# Salt, grease and tyrosine: a minibinder on a KTSC domain

The target is a bacterial KTSC domain-containing protein, and the binder is a 94-residue minibinder. Both the structures and the changes in binding described here are computed predictions; nothing has been measured.

Target sequence: MKEIESYKLGKVQVTISETEKENKLLVECFDGEYKSDFMVSKYEYENYRRLMNQRITRAFSGESDGD

Starting binder sequence: GEVITRRKPGHEIRRIRILRRAFDSLVSNGILDKLSVMVNVIDVDENGNPDILIVDLYVSRKGFRELMEIIRKIDPTVKVLPAENAHLMELSKV

The two are predicted to dock like this:
């Protein structure tokens, strides 16, 4: 897969890559201890990046303390 | 190897078909935060119409009922769709 972008969200390293699937991107996240990979549409990546990043930040923050 | 998914009691993935303008209004007015709604996936309608979105939401039953009351006022064409094969982000310890 070909990397198109890489950046940090706090301590989470985010890497975005092209995939074999047309209009899908691979998002790889790593915070030094935990990793997570998921697919996102190019549409979401191009138009709703902030919501995508909020999803990542929430997943790695541990703020789901028993609600 | 453990796999972790951060789940909230009573929360499930819901899928809706919504006008883009209406969805953008929901994002901008803060209602999603107020109702504890996480946006899980955003895609275009299967027919490629950029004015219509397919959105997966992670939300409680009560939160979804309240959200839909608001949405129907700004997008009377909104539809609830099956959410099969939808899943949340999973974390694995390296």
């Amino acid at each position: 897969m070909k990397e198109i972008e890489s950046y940090k969200l706090g301590k989470v390293q985010v890497t975005i890559s092209e995939t074999e699937k047309e209009n899908k991107l691979l998002v790889e996240c790593f915070d030094g201890e935990y990793k997570s990979d998921f697919m996102v549409s190019k549409y979401e990546y191009e138009n709703y990046r902030r919501l995508m990043n909020q999803r990542i930040t929430r997943a790695f923050s541990g703020e789901s303390d028993g609600d | 190897g453990e796999v972790i998914t951060r789940r909230k009691p009573g929360h499930e993935i819901r899928r809706i078909r919504i006008l883009r303008r209406a969805f953008d209004s929901l994002v901008s007015n803060g209602i999603l935060d107020k109702l504890s709604v996480m946006v899980n996936v955003i895609d275009v309608d299967e027919n490629g119409n950029p004015d219509i979105l397919i959105v997966d939401l992670y939300v409680s039953r009560k939160g979804f009922r309240e959200l839909m009351e608001i949405i129907r006022k700004i997008d009377p064409t909104v539809k609830v769709l099956p959410a099969e094969n939808a899943h949340l982000m999973e974390l694995s310890k390296v």

The site poses a mixed chemical problem. Target strands present Phe30, Tyr34 and Phe38, while target helices add Tyr43, Leu51, Ala59 and Phe60. Among these nonpolar and aromatic groups sit charges: Glu33, Glu44, Arg50, Arg55 and Arg58. A binder must cover the greasy surface without leaving the charged and polar groups poorly matched.

The starting binder meets the site with its first helix, several strands and the loops between them. Each round below tests one or two substitutions on the template, the best design so far.

## 1. Arginine 6 to methionine, phenylalanine 23 to alanine

Think of arginine 6 to methionine with phenylalanine 23 to alanine as a predicted downgrade to binding. The template stays as it was. In the binder's loop, Arg6 hydrogen-bonds to the backbone of target Ala59 and packs against Gly62; Met6 keeps only a packing contact with Ala59. On the binder's first helix, Phe23 packs against target Tyr48 and Leu51, whereas Ala23 hardly reaches Tyr48. The likely cost is lost polar contact at one position and lost nonpolar bulk at the other, but the pair cannot be separated here.

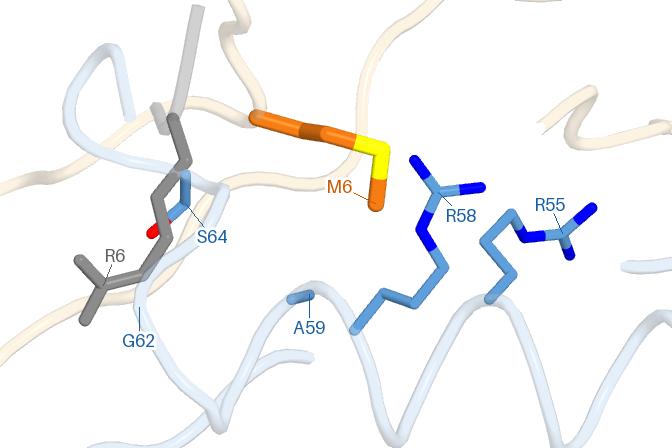
Close-up of arginine 6 to methionine near target Arg55, Arg58, Ala59, Gly62 and Ser64, with the old side chain gray, the new one orange and the target's residues blue. Here and below, any dashes link polar atoms that lie close in one sampled model; the text counts only contacts that most of the models share.

## 2. Methionine 89 to aspartate, leucine 91 to glutamate

Here's the takeaway for methionine 89 to aspartate with leucine 91 to glutamate: predicted binding deteriorates sharply. The template is kept. Met89, in a binder loop, packs against target Phe38, Arg55, Ile56 and Ala59. Leu91, on the last strand, covers Tyr34, Ser36, Ala59 and Phe60. Both substitutions put a negative charge where a nonpolar side chain had been, which probably suits this greasy surface badly. The model does not place the variant reliably, so its new contacts cannot be read, nor can the two effects be divided.

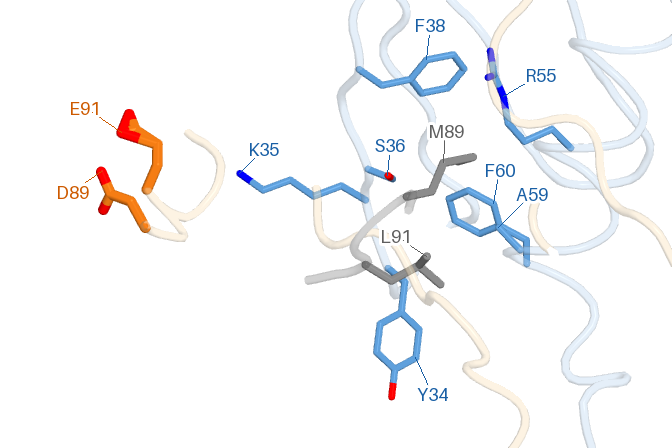
Close-up of methionine 89 to aspartate and leucine 91 to glutamate, with the variant laid onto the earlier design's pose, near target Tyr34, Phe38, Arg55, Ala59 and Phe60.

## 3. Lysine 93 to asparagine

Entry for the lysine 93 to asparagine variant of this binder. Predicted verdict: equivalent binder. The substitution is not carried forward. Lys93, on the binder's last strand, forms a salt bridge with target Glu33 and packs against Tyr34. Asn93 is uncharged and keeps only the Tyr34 contact. A salt bridge between binder Lys8 and target Asp67 also disappears. Since the prediction barely moves, the Glu33 salt bridge probably contributes little overall.

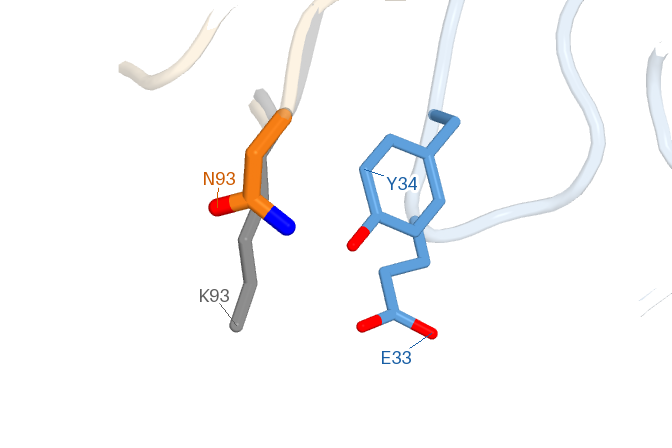
Close-up of lysine 93 to asparagine near target Glu33 and Tyr34.

## 4. Arginine 20 to valine

Seemingly, the arginine 20 to valine variant's predicted affinity for the target, compared with that of the template, is much lower. The template remains in place. Arg20, on the binder's first helix, hydrogen-bonds to target Tyr43 and Asn47 and packs against Tyr43. Val20 has no steady contact with the target. Valine is shorter and its side chain cannot hydrogen-bond, so it probably cannot replace what arginine did. Binder Arg6 also loses its contacts with Ala59 and Gly62, which may add to the damage.

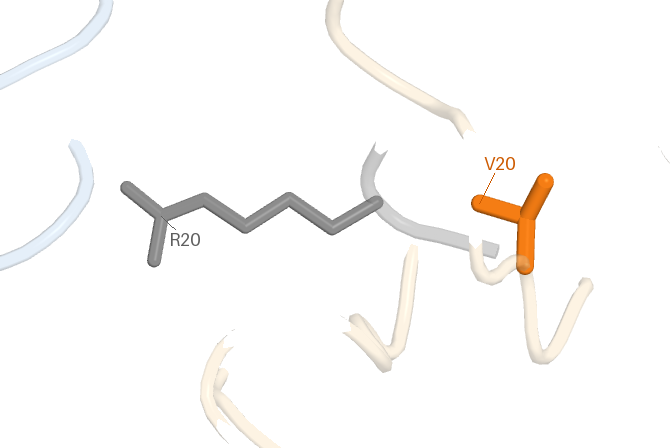
Close-up of arginine 20 to valine, with the old binder laid onto the new pose; no target residue is close enough to be drawn.

## 5. Lysine 93 to aspartate

It is through lysine 93 to aspartate that the binder is modified, and its predicted affinity for the target holds steady. The template does not change. This round reverses the charge at the strand position that faces target Glu33 and Tyr34. Asp93 still packs against Tyr34 but has no salt bridge with Glu33. As with asparagine, the loss is tolerated, which suggests that this edge of the interface is not demanding about charge.

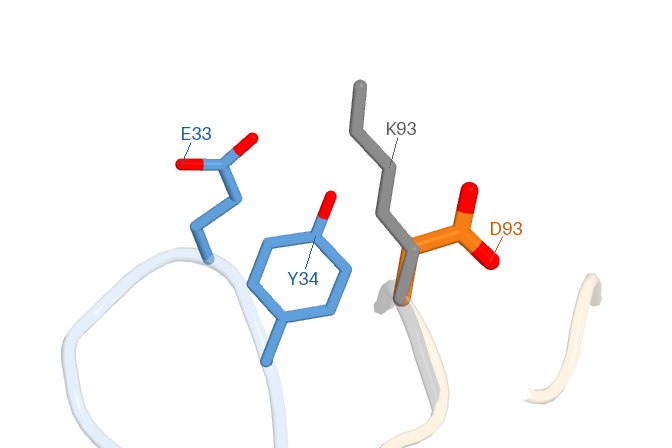
Close-up of lysine 93 to aspartate near target Glu33 and Tyr34.

## 6. Phenylalanine 23 to leucine

Predicted affinity annotation (phenylalanine 23 to leucine): decline from the template, which is retained. Phe23, on the binder's first helix, touches both target Tyr48 and Leu51. Leu23 is still nonpolar but smaller, and it keeps only Tyr48. The lost Leu51 contact is a plausible reason for the decline. Backbone hydrogen bonds also rearrange nearby: binder Asn40 gives up its bond to Arg55, while Val39 gains one to the same residue.

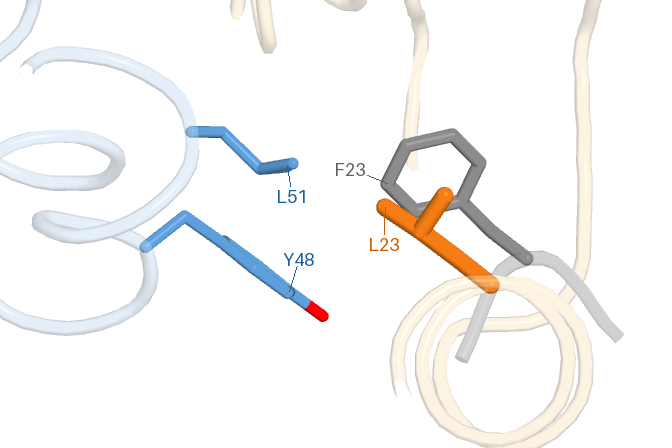
Close-up of phenylalanine 23 to leucine near target Tyr48 and Leu51.

## 7. Proline 82 to leucine

Think of proline 82 to leucine as a predicted upgrade to binding. This variant becomes the new template. Position 82 lies in a binder loop and has no steady target contact before or after, so its own contacts do not explain the gain. The pose shifts, however. Binder Asp33 gains a salt bridge with target Arg50, and the backbones of Asp33 and Leu35 hydrogen-bond to Arg58. Lys8 moves out of contact with Arg58 and Asp67, and Arg20 loses its bond to Tyr43. The new contacts around Arg50 and Arg58 may outweigh those losses.

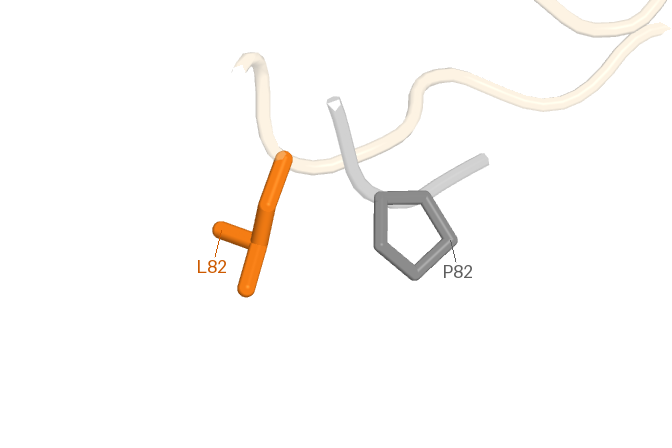
Close-up of proline 82 to leucine; no target residue is close enough to be drawn.

## 8. Phenylalanine 23 to leucine, methionine 89 to proline

Here's the takeaway for phenylalanine 23 to leucine with methionine 89 to proline: predicted binding deteriorates sharply. The template is unchanged. Leu23 again keeps target Tyr48 and loses Leu51. In the loop, Pro89 holds only Ala59, where Met89 also packs against Phe38, Arg55 and Ile56. Both substitutions shrink nonpolar contact, a likely cause of the fall, though their shares are unknown.

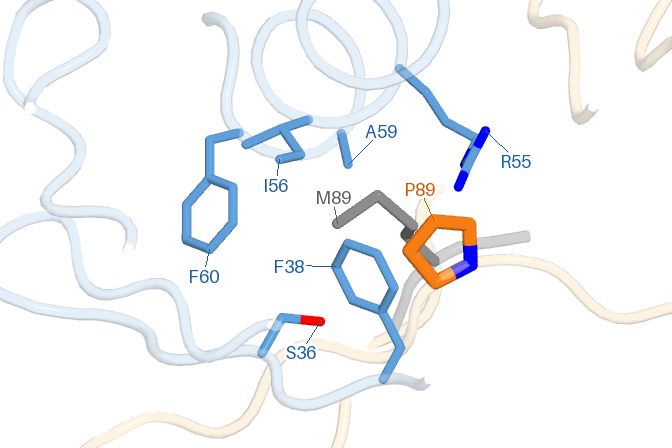
Close-up of methionine 89 to proline near target Phe38, Arg55, Ile56 and Ala59.

## 9. Phenylalanine 23 to leucine, serine 36 to aspartate

Entry for the phenylalanine 23 to leucine and serine 36 to aspartate variant of this binder. Predicted verdict: badly impaired binder. The template stands. Leu23 loses target Leu51 once more. In a binder loop, Ser36 only grazes Arg55 and Arg58, while Asp36 forms a salt bridge with Arg58. That opposite-charge pairing evidently does not offset the rest: the backbone bonds from binder Asp33 and Leu35 to Arg58, and from Val37 to Arg55, are all lost.

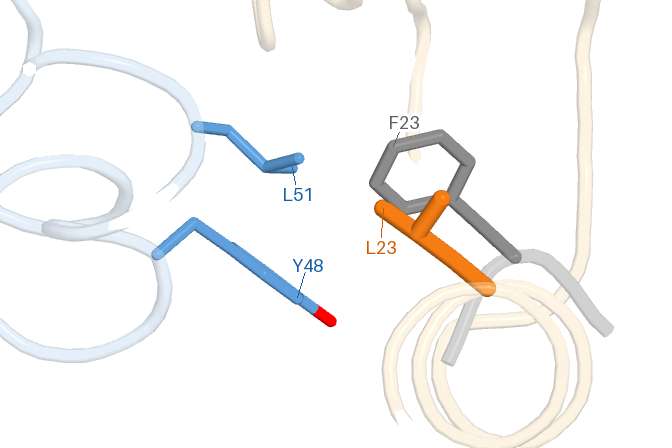
Close-up of phenylalanine 23 to leucine near target Tyr48 and Leu51.

## 10. Phenylalanine 23 to tryptophan, proline 50 to tyrosine

Seemingly, the predicted affinity of the variant with phenylalanine 23 to tryptophan and proline 50 to tyrosine, compared with that of the template, is lower. The template is kept. Trp23 is large and aromatic, yet it packs only against target Tyr48 and misses Leu51. Tyr50, in a binder loop, retains the Tyr43 contact that Pro50 makes. Extra aromatic size does not appear to substitute for phenylalanine's pair of contacts, although the two substitutions are not tested apart.

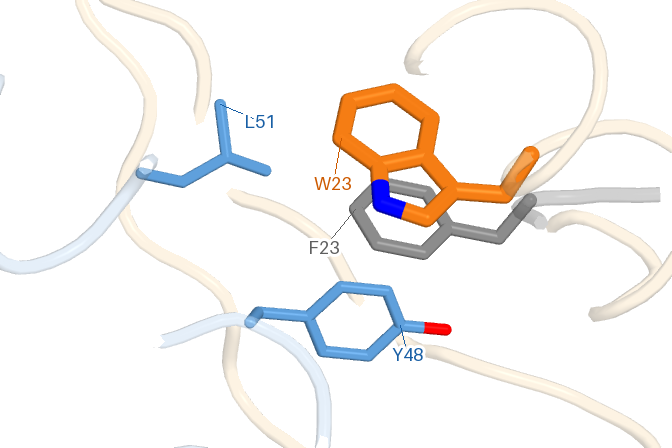
Close-up of phenylalanine 23 to tryptophan near target Tyr48 and Leu51.

## 11. Phenylalanine 23 to leucine

It is through phenylalanine 23 to leucine that the binder is modified, and its predicted affinity for the target falls steeply. The template does not change. Tested alone on this template, leucine again keeps target Tyr48 and loses Leu51. The pose shifts, and the backbone bonds to Arg55 and Arg58 from the loop and strand around binder residues 33 to 37 disappear. Leucine is thus enough by itself for a large predicted loss, probably because it is too small to serve both target residues.

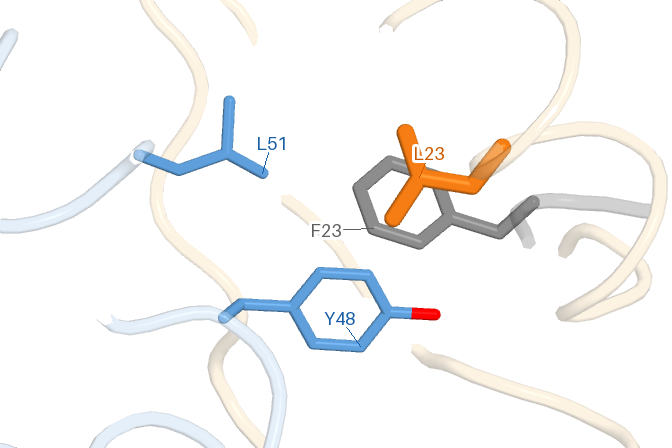
Close-up of phenylalanine 23 to leucine near target Tyr48 and Leu51.

## 12. Serine 36 to aspartate

Predicted affinity annotation (serine 36 to aspartate): decline from the template, which is retained. Ser36 barely meets target Arg55 and Arg58, and Asp36 finds no steady contact at all. Backbone bonds from binder Asp33, Leu35 and Val37 to those arginines are lost as the pose shifts. A negative charge near two arginines looks sensible on paper, but here it gains no partner.

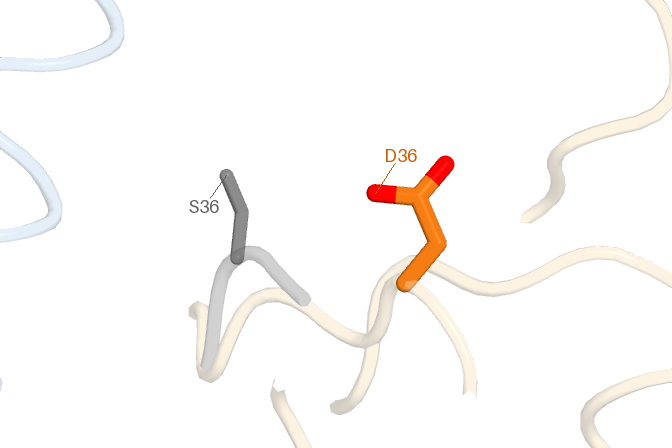
Close-up of serine 36 to aspartate, with the old binder laid onto the new pose; no target residue is close enough to be drawn.

## 13. Valine 27 to leucine

Think of valine 27 to leucine as a predicted downgrade to binding. The template stays. Val27, on the binder's first helix, packs against target Tyr48, and its backbone hydrogen-bonds to Arg50. Leu27 reaches both Tyr48 and Leu51 but loses the backbone bond. The larger side chain may disturb its surroundings: binder Asp24 no longer packs against Tyr48, and backbone bonds to Arg58 are lost.

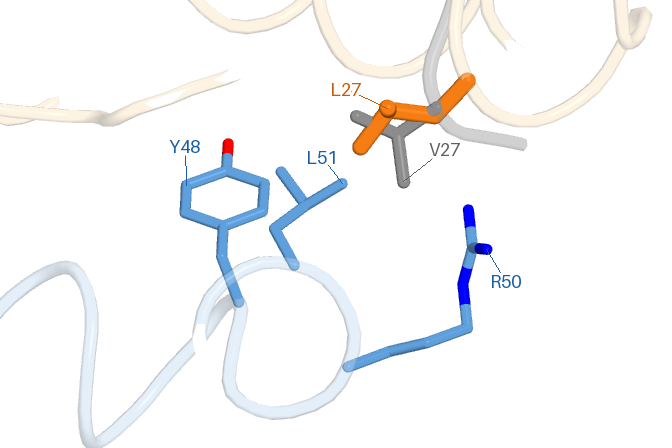
Close-up of valine 27 to leucine near target Tyr48, Arg50 and Leu51.

## 14. Serine 36 to aspartate, methionine 89 to proline

Here's the takeaway for serine 36 to aspartate with methionine 89 to proline: predicted binding deteriorates. The template is unchanged. Asp36 forms a salt bridge with target Arg58, while Pro89 keeps Arg55 and Ala59 but gives up Phe38 and Ile56. Binder Asp33 also loses its salt bridge with Arg50. Aspartate 36 is already unfavorable alone, so proline's own share remains uncertain.

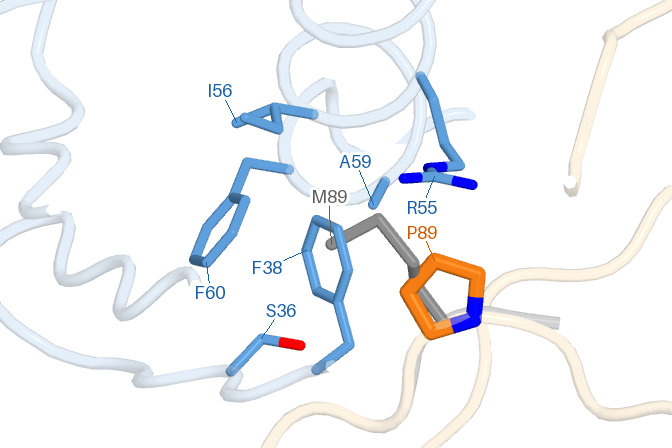
Close-up of methionine 89 to proline near target Phe38, Arg55, Ile56 and Ala59.

## 15. Lysine 8 to glutamate

Entry for the lysine 8 to glutamate variant of this binder. Predicted verdict: improved binder. It becomes the new template. Lys8, in a binder loop, has no steady target contact in the previous template; Glu8 forms a salt bridge with target Arg58. Replacing a positive charge with a negative one near an arginine is the likely benefit. Backbone bonds also regroup, with binder Leu32 and Leu35 now bonding to Gln54 and Lys34 to Arg58.

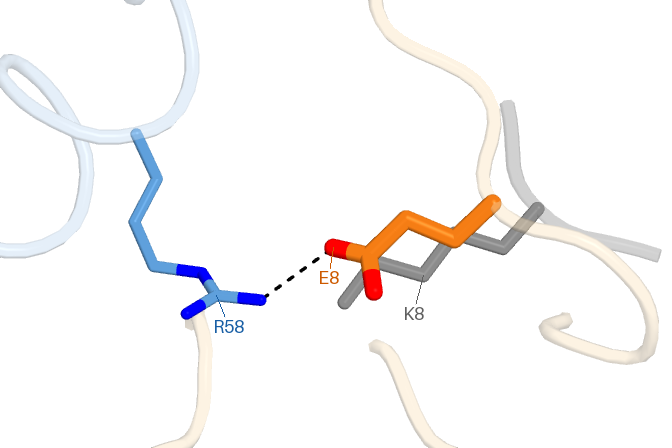
Close-up of lysine 8 to glutamate near target Arg58.

## 16. Serine 36 to aspartate

Seemingly, the serine 36 to aspartate variant's predicted affinity for the target, compared with that of the template, is lower. The template remains. Asp36 does form a salt bridge with target Arg58 this time, yet the backbone bonds from binder Leu32, Lys34 and Leu35 to Gln54 and Arg58 vanish. Glu8 already offers Arg58 a negative partner, so a second one may add little.

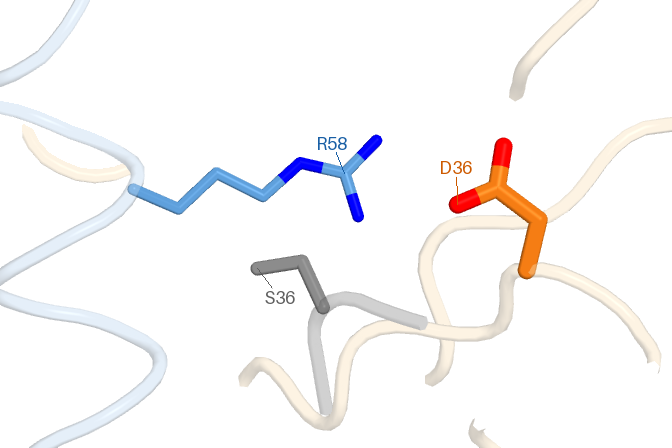
Close-up of serine 36 to aspartate near target Arg58, with the old binder laid onto the new pose.

## 17. Asparagine 49 to aspartate, leucine 91 to valine

It is through asparagine 49 to aspartate and leucine 91 to valine that the binder is modified, and its predicted affinity for the target falls steeply. The template is kept. Asn49, in a binder loop, only brushes target Tyr43, and Asp49 has no steady contact. On the last strand, Val91 still packs against Tyr34, Ala59 and Phe60 but loses Ser36. Valine's smaller size may weaken this nonpolar patch, but the contact changes look modest beside the size of the fall, and the two substitutions are not separated.

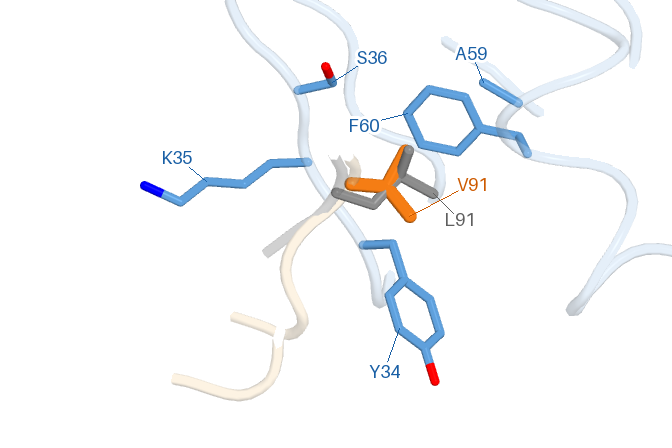
Close-up of leucine 91 to valine near target Tyr34, Ser36, Ala59 and Phe60.

## 18. Leucine 35 to methionine, valine 41 to glycine

Predicted affinity annotation (leucine 35 to methionine, valine 41 to glycine): improvement over the template, and the variant replaces it. Met35, in a binder loop, keeps the backbone hydrogen bond to target Gln54. On the third strand, Val41 packs against Tyr43, while Gly41 scarcely touches it. Neighboring Val39 takes over, packing against Tyr43 and forming backbone bonds to Ser41 and Glu44. That exchange may explain the gain, but neither substitution can claim it alone.

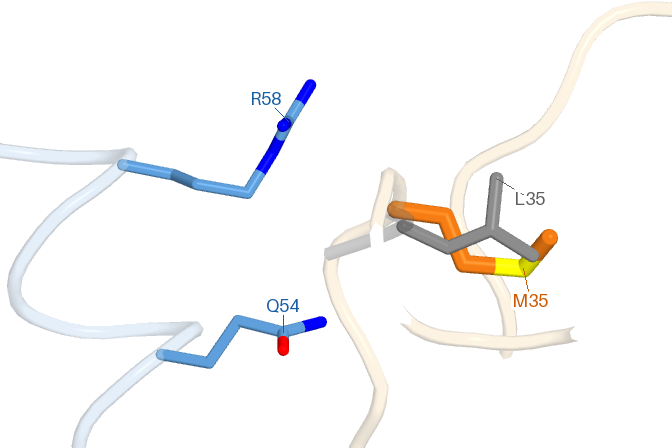
Close-up of leucine 35 to methionine near target Gln54 and Arg58.

## The final design

The last template is the best design overall. It carries glutamate 8, methionine 35, glycine 41 and leucine 82, and its predicted binding is far better than the starting binder's.

Final binder sequence: GEVITRREPGHEIRRIRILRRAFDSLVSNGILDKMSVMVNGIDVDENGNPDILIVDLYVSRKGFRELMEIIRKIDPTVKVLLAENAHLMELSKV

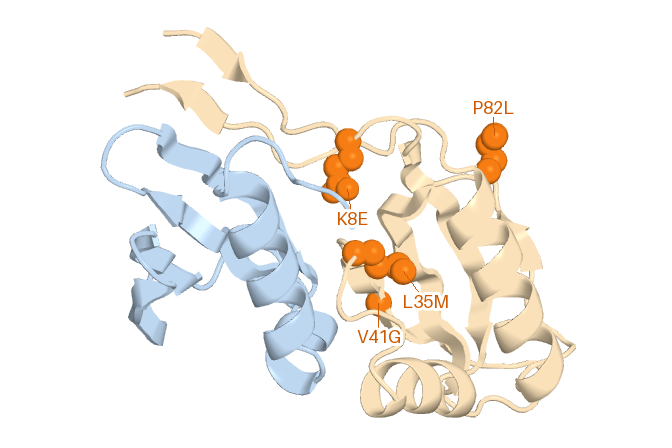
The whole final complex, with the target pale blue, the binder pale orange and the side chains that differ from the start shown as orange spheres.

## What this target wants from a binder

The predictions favor phenylalanine at binder position 23, where it meets target Tyr48 and Leu51. Leucine loses ground whenever it is tried, and alanine and tryptophan also fare worse, though each of those comes with a second substitution. Valine is preferred to leucine at position 27. At position 20, arginine is favored over valine, although its bond to Tyr43 is lost in the improved proline 82 to leucine variant, so the reason is unsettled.

On the other side of the site, nonpolar side chains at positions 89 and 91 cover target Phe38, Ile56, Ala59, Phe60 and Tyr34. Methionine and leucine look best there, and acidic residues are best avoided, although every test at these positions is paired with another change.

Charge helps selectively. Glutamate 8 suits target Arg58, but aspartate 36 is unfavorable even when it reaches the same arginine. At position 93, losing the salt bridge to Glu33 costs almost nothing, so that position is free to vary among the residues tried. Finally, the backbone bonds to Gln54, Arg55 and Arg58 deserve protection: several weaker variants lose some of them, even while gaining side-chain contacts elsewhere. The gain from leucine 82, which never touches the target, is a reminder that contacts alone do not explain every prediction.